Q: The target is an Actinomycetota HTH-type transcriptional regulator MT1864/Rv1816-like C-terminal domain-containing protein: MGDDAVRAMGGAWRAMVAEHPGLYAATDRYPCSSDAELEDAVERVVQMLGQALAGYGLADDERIHAARTLRSAFHGFAHLEAGDGHPFALDLDDSFDRMVVLLCAGIRQMATVSA

The starting nanobody, numbered sequentially, is: QVQLVESGGALVQPGGSLRLSCAASGFGGRPYNARWYRQAPGKEREWVAGISADGSSTPYEDSVKGRFTISRDDARNTVYLQMNSLKPEDTAVYYCAAHPDDDDDDWILARIFSHWGQGTQVTVSS

Folding the sequences together gives this model.
């Protein structure tokens, strides 16, 4: 299911960055890493993102736009979380869940417009 | 457009060696990153090795590290996987995948929309 797959992919992204914070930051510019554990985590995320997008019935161009959106949002959230955290006392898991809701609603709207 | 064709799959005995080739066309001289994957019957496809467009990064999955070597010959637009000390567990269909190394795009997105070959069968009999 598309929304469930997006949530799972975002969770895997958070875990990947938490487990490899310094190395992940160093590989941000180029895709291939010399660290096999990071490459394995990246492959899992890439596979999950592709599966999530397939569930929405997007036109080809919209799939690219949606992929950019999801990658940007999860990268930013996970990077800030791993760095110095978020300064406010609100629960980050709640913020993550709300981000997933916003992203999925937006992607569903993208699919409606392409229909 | 971009086409990837694997070759070199064969039946070999345990301990043997084999070299797979992935011939790429359609990148128009643009740099590309490549990866080898394999899928055994009844299992999920798994990543095996990768090579960056300039050849400077060659990561390997732990079970093949030290036994497999990925390389590239840009004059022939071909990526190789040298497989030594083969084990029955290496039996699988081996796939090549590649994507452009374009600094203007998200490299994770480029992987998602990779080009794939149709695969070549490697069987290690025991």
């Amino acid at each position: 299911m598309g929304d469930d797959a997006v949530r799972a992919m975002g969770g895997a992204w958070r875990a990947m960055v938490a487990e490899h914070p310094g190395l992940y930051a160093a590989t941000d510019r180029y895709p291939c890493s010399s660290d096999a554990e990071l490459e394995d985590a990246v492959e899992r995320v890439v596979q999950m993102l592709g599966q999530a997008l397939a569930g929405y019935g997007l036109a080809d161009d919209e799939r690219i736009h949606a992929a950019r959106t999801l990658r940007s949002a999860f990268h930013g959230f996970a990077h800030l979380e791993a760095g110095d955290g978020h300064p406010f006392a609100l629960d980050l898991d709640d913020s993550f869940d709300r981000m997933v809701v916003l992203l999925c609603a937006g992607i569903r709207q993208m699919a409606t417009v392409s229909a | 457009q971009v086409q990837l064709v694997e070759s070199g799959g064969a039946l070999v005995q345990p301990g043997g060696s084999l070299r797979l080739s992935c011939a790429a066309s359609g990148f128009g001289g643009r740099p590309y990153n490549a990866r080898w994957y394999r899928q055994a019957p009844g299992k999920e496809r798994e990543w095996v090795a990768g090579i960056s467009a300039d050849g400077s990064s060659t990561p390997y999955e732990d079970s093949v590290k030290g036994r497999f070597t990925i390389s590239r010959d840009d004059a022939r637009n071909t990526v190789y996987l040298q497989m030594n000390s083969l084990k029955p567990e290496d039996t699988a269909v081996y796939y090549c995948a590649a994507h452009p190394d374009d600094d203007d795009d998200d490299w994770i997105l480029a992987r998602i929309f990779s080009h794939w070959g149709q695969g070549t069968q490697v069987t290690v009999s025991s």

A: All structures and binding outcomes here are computed predictions, not experimental findings.

Q: Would the nanobody be a stronger or weaker candidate with D106G+W107D+R111L?

A: Weaker, the predictions suggest. In the binder's CDR3, Asp106 pairs with target Arg71, Trp107 lies against target Tyr30, Pro31 and Val42, and Arg111 forms salt bridges to target Glu39 and Glu43. Losing that ring and both charge pairs probably hurts, though the variant cannot be reliably placed.

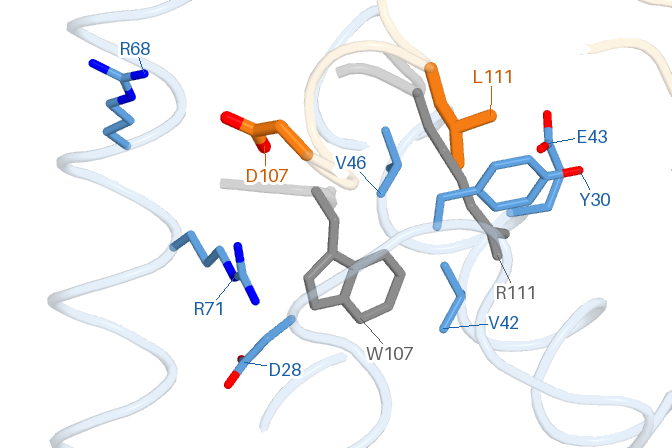
R111L and W107D near target Tyr30, Val42 and Glu43, with old side chains gray, new ones orange and target residues blue. Each close-up shows one of several predicted models, with close polar atoms joined by dashes; only those that persist from model to model count as bonds in the text.

Q: Would D101I+L109R be worth keeping?

A: No, predicted binding declines. Binder Asp101 only grazes the target, while Leu109 rests against target Ala67 and Arg68. The new arrangement is uncertain, but target Arg68 might repel an incoming arginine.

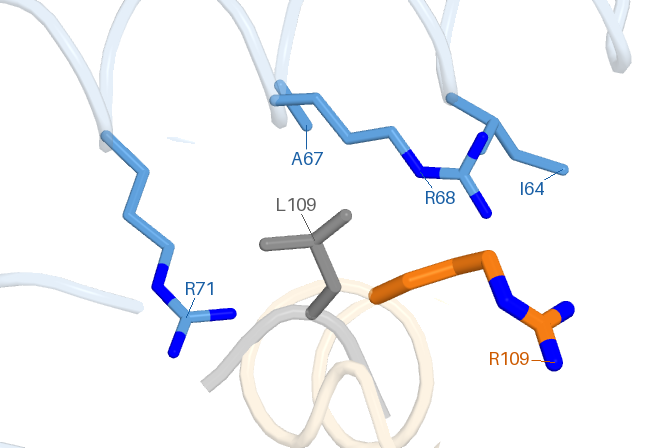
L109R beside target Ala67, Arg68 and Arg71.

Q: What would you expect from I112F?

A: Roughly unchanged predicted binding, so the starting design remains the template, the best so far. The ring keeps isoleucine's contacts with target Val46 and Leu49 and reaches Gly50, Leu53, Arg63 and Ala67. Losses elsewhere, including binder Phe113's contact with target Arg63, may offset that.

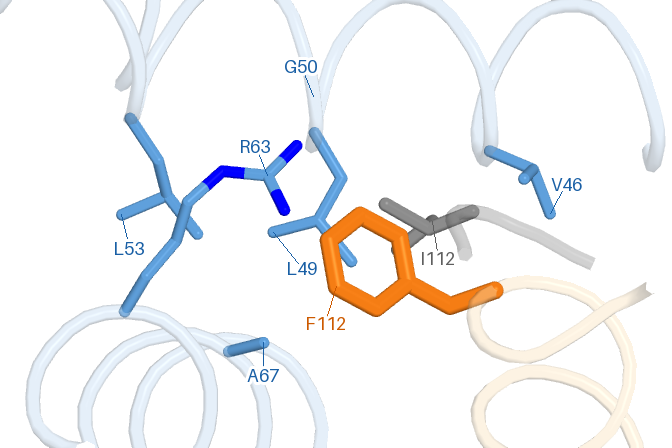
I112F among target Val46, Leu49, Leu53 and Arg63.

Q: Is P59N+D106Y+R111L harmful or helpful?

A: Harmful, as modelled. Binder Pro59, in CDR2, touches target Ser33 and Glu39, and the other mutations remove charges that pair with target Arg71, Glu39 and Glu43. Those salt bridges are plausibly missed, though no dependable structure emerges.

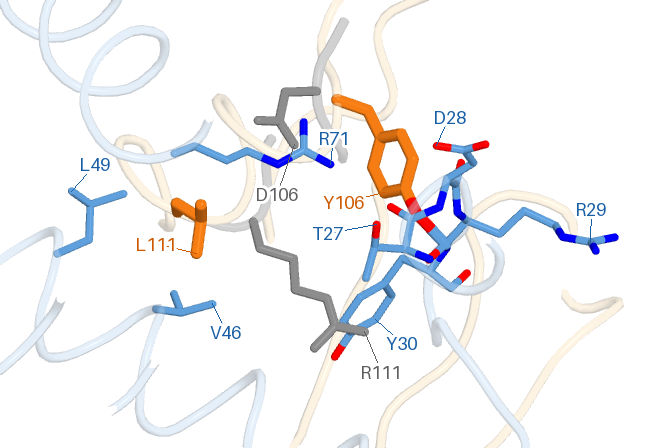
R111L and D106Y near target Tyr30, Val46 and Arg71.

Q: Does D105P+I112T bring stronger binding than the template?

A: No, computed binding about matches it. Binder Asp105 has no steady contact, and proline merely brushes target Asp28 and Arg71. Threonine keeps target Leu49 but loses Val46. Small shifts elsewhere may compensate.

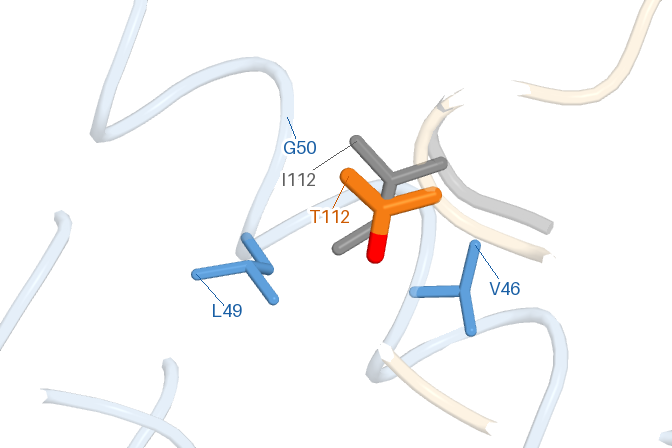
I112T beside target Val46, Leu49 and Gly50.

Q: Would W107D+R111V make a stronger or weaker candidate?

A: Weaker, by prediction. Binder Trp107 and Arg111 hydrogen-bond to the target backbone at Asp28 and Pro31, respectively. The new contacts are unresolved, but adding an acid and removing a positive charge probably suits this acidic patch poorly.

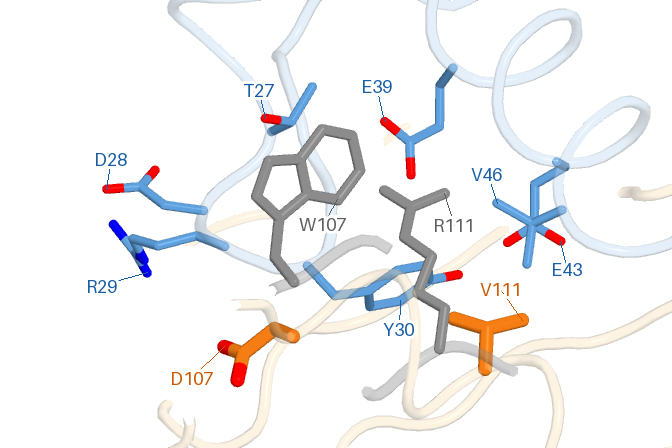
W107D and R111V near target Asp28, Glu39 and Glu43.

Q: If R35D+L109A were adopted, would it be worth keeping?

A: No, predicted binding falls sharply. Binder Arg35, in CDR1, pairs with target Glu39 and Glu43, which would likely repel aspartate. Alanine also offers less surface than leucine to target Ala67 and Arg68. The variant has no trustworthy placement, and either mutation could contribute.

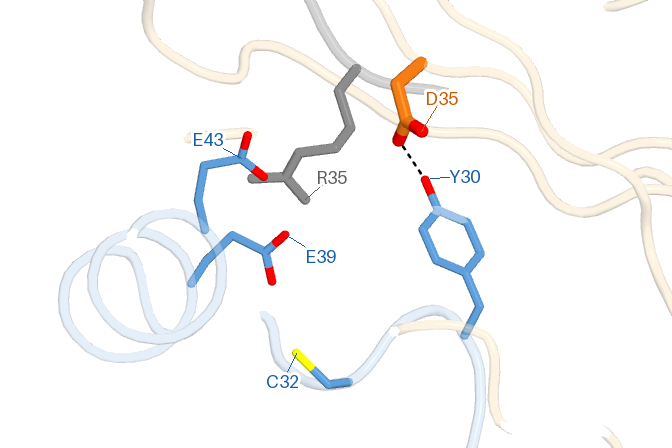
R35D near target Cys32, Glu39 and Glu43.

Q: What should I expect from I112L?

A: Expect stronger binding, and this becomes the template. Leucine touches the same target residues, Val46 and Leu49, so the contacts don't explain the gain. Branching farther from the backbone may fit this hydrophobic helix face better.

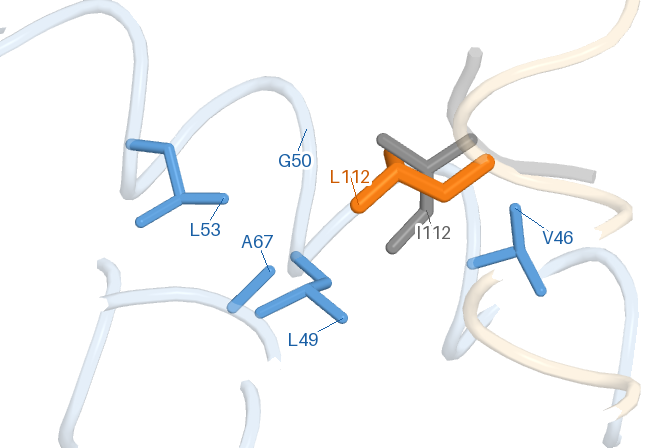
I112L beside target Val46, Leu49 and Leu53.

Q: Does R35Q+R111Y harm or help the complex?

A: It is predicted to do great harm. In the template, both binder arginines pair with target Glu43, and Arg111 also with target Glu39. Neutral replacements presumably leave those acids without partners, although the resulting geometry is unclear.

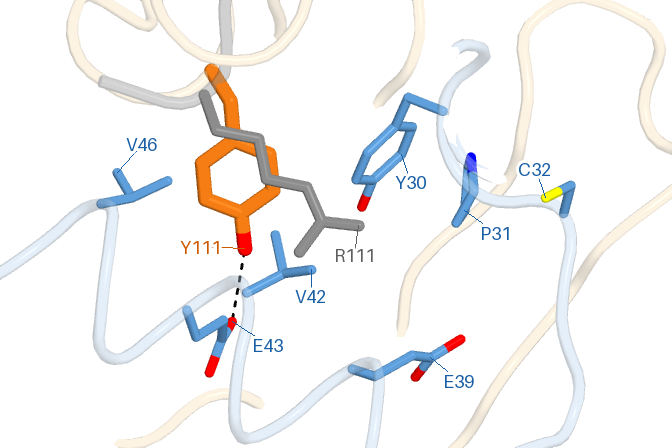
R111Y near target Pro31, Glu39 and Glu43.

Q: Does D103E+F113D bind more strongly than the template?

A: No, modelled binding weakens. Binder position 103 makes no steady contact either way. Binder Phe113 lies against target Arg63, Ile64 and Ala67, whereas aspartate only forms a salt bridge to that arginine. The charge pair apparently cannot replace the ring's packing.

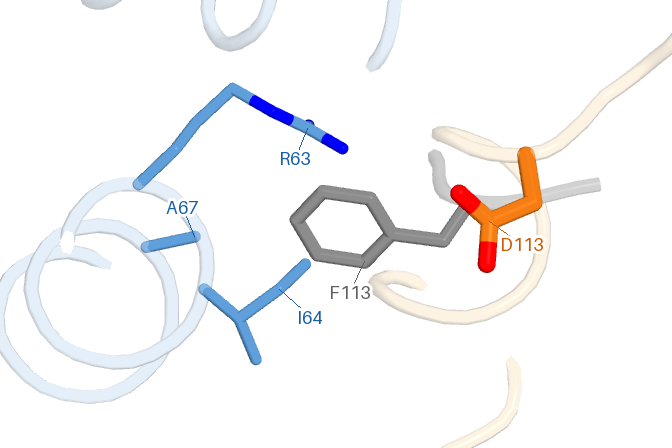
F113D beside target Arg63, Ile64 and Ala67.

Q: Would L109V be a stronger or weaker candidate?

A: Neither; it is predicted to be equivalent and is not carried forward. Valine still reaches target Ala67, Arg68 and Arg71, suggesting that a smaller hydrophobic side chain suffices.

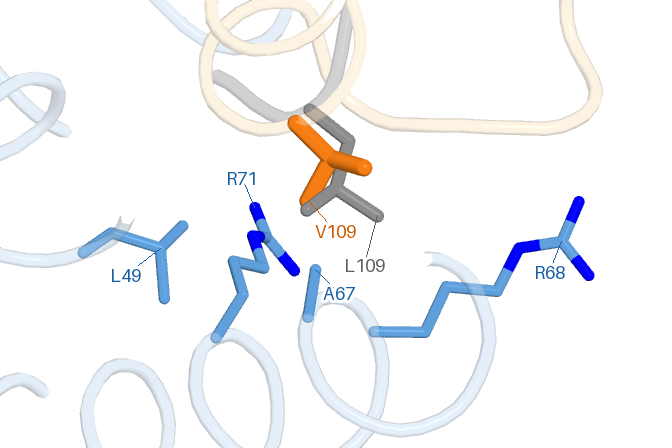
L109V beside target Ala67, Arg68 and Arg71.

Q: Is L112T+F113Y worth adopting?

A: No, computed binding declines. Threonine loses target Val46, and tyrosine loses target Ala67. Both bring hydroxyls to a largely nonpolar surface, which may be unfavorable, though threonine was tolerated earlier in place of isoleucine.

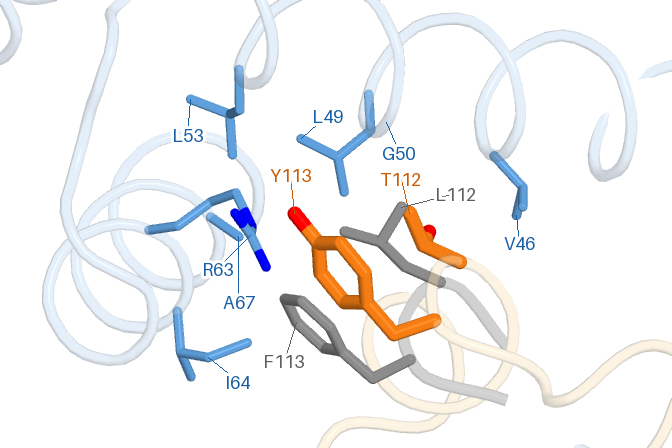
F113Y and L112T near target Val46, Leu49, Ile64 and Ala67.

Q: What would you expect with S52G+W107D+R111A?

A: Expect much weaker binding. Binder Ser52 touches target Cys32, Trp107 covers target Thr27, Asp28, Pro31 and Val42, and Arg111 pairs with the target's glutamates. Shrinking all three probably strips away much of that grip, and no convincing bound arrangement is found.

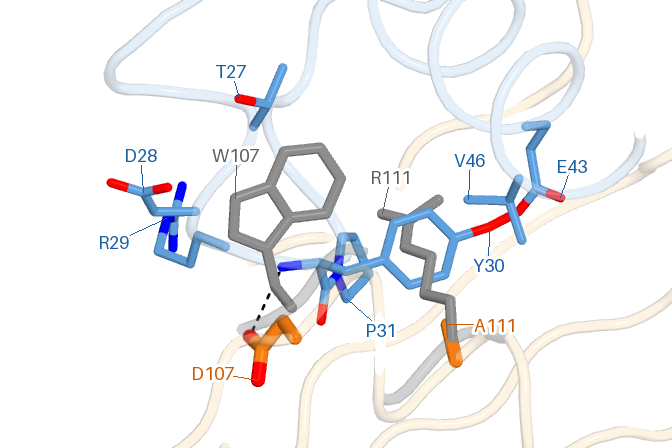
W107D and R111A near target Asp28, Pro31 and Glu43.

Q: Is P59T+L112I helpful or harmful?

A: Harmful, in the prediction. Threonine keeps proline's contacts with target Cys32 and Ser33 but loses Ser34 and Glu39. Isoleucine, already less favored than leucine, still meets target Val46 and Leu49. The binder also shifts, and its Ser57 and Arg111 lose hydrogen bonds to the target backbone, which may add to the cost.

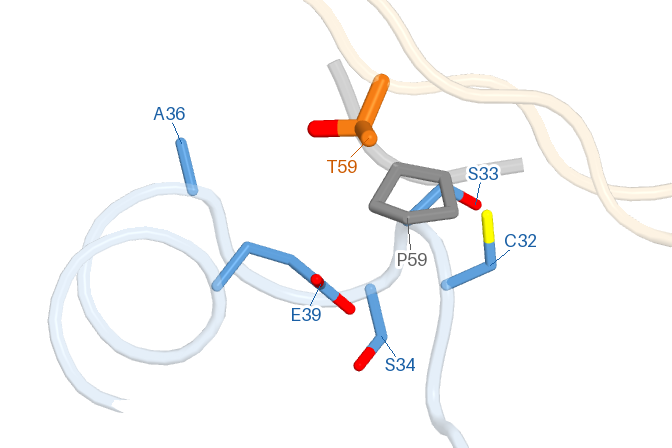
P59T beside target Cys32, Ser33, Ser34 and Glu39.

Q: Does N33M+W107H+L112V bring stronger binding than the template?

A: Yes, as modelled, and it becomes the template. Binder Asn33 hardly reaches target Pro31, whereas methionine settles against target Cys32. Histidine preserves tryptophan's hydrogen bond to the backbone of target Thr27 and contacts Tyr30 and Pro31. Valine retains target Val46 and Leu49. A better fit around the target loop may be responsible, but this step isolates no single mutation.

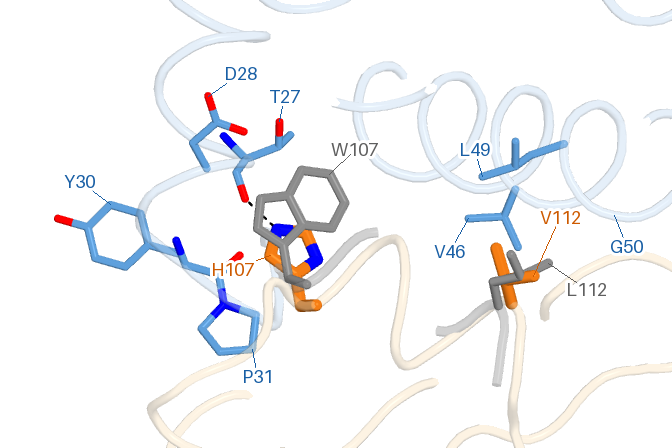
W107H and L112V near target Thr27, Tyr30, Pro31 and Val46.

Q: Would M33I+V112L be a stronger or weaker candidate?

A: Stronger, by prediction, so both mutations are kept. Binder Ile33 touches target Pro31 as well as Cys32, while Leu112 keeps target Val46 but loses Leu49. Binder Ser57 gains a hydrogen bond to target Ser34, and binder Arg35 loses its salt bridge to target Glu43. The result fits the earlier preference for leucine, though either mutation could be responsible.

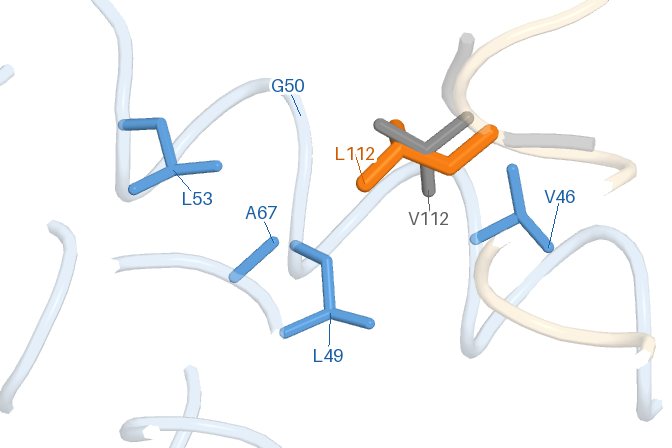
V112L beside target Val46, Leu49 and Leu53.

Q: Which design is best overall?

A: That template, carrying N33I+W107H+I112L relative to the start. It is predicted to bind far better than the starting design, with moderate confidence in its interface: QVQLVESGGALVQPGGSLRLSCAASGFGGRPYIARWYRQAPGKEREWVAGISADGSSTPYEDSVKGRFTISRDDARNTVYLQMNSLKPEDTAVYYCAAHPDDDDDDHILARLFSHWGQGTQVTVSS

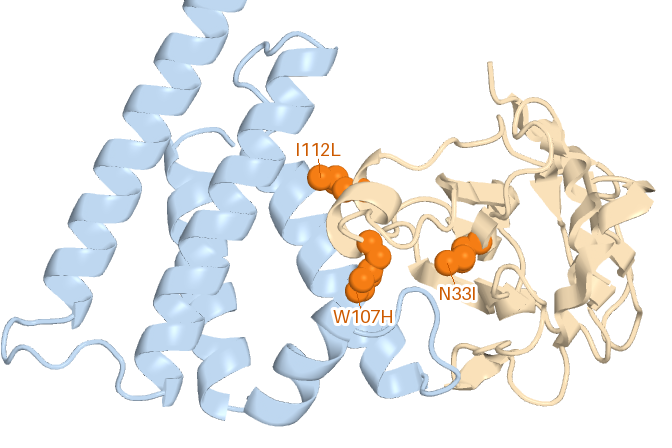
The whole complex, with the target pale blue, the binder pale orange and the N33I+W107H+I112L side chains as orange spheres.

Q: What does this target want from a binder?

A: The predictions favor arginines at binder positions 35 and 111, facing target Glu39 and Glu43. Around target Thr27 to Cys32, they favor a hydrogen-bonding ring at binder 107 and a hydrophobic residue at 33, although the evidence for all four positions comes from combined mutations.

Along the target helices, they favor leucine at binder 112, leucine or valine at 109 and phenylalanine at 113. Binder Pro59 and Asp106 appear worth retaining, and framework Tyr37 and Trp47 make contacts but are never varied.

They argue against neutralizing or reversing those arginines, placing acids at binder 107 or 113, or putting arginine at 109. Extra contacts alone, as with binder Phe112, need not improve predicted binding.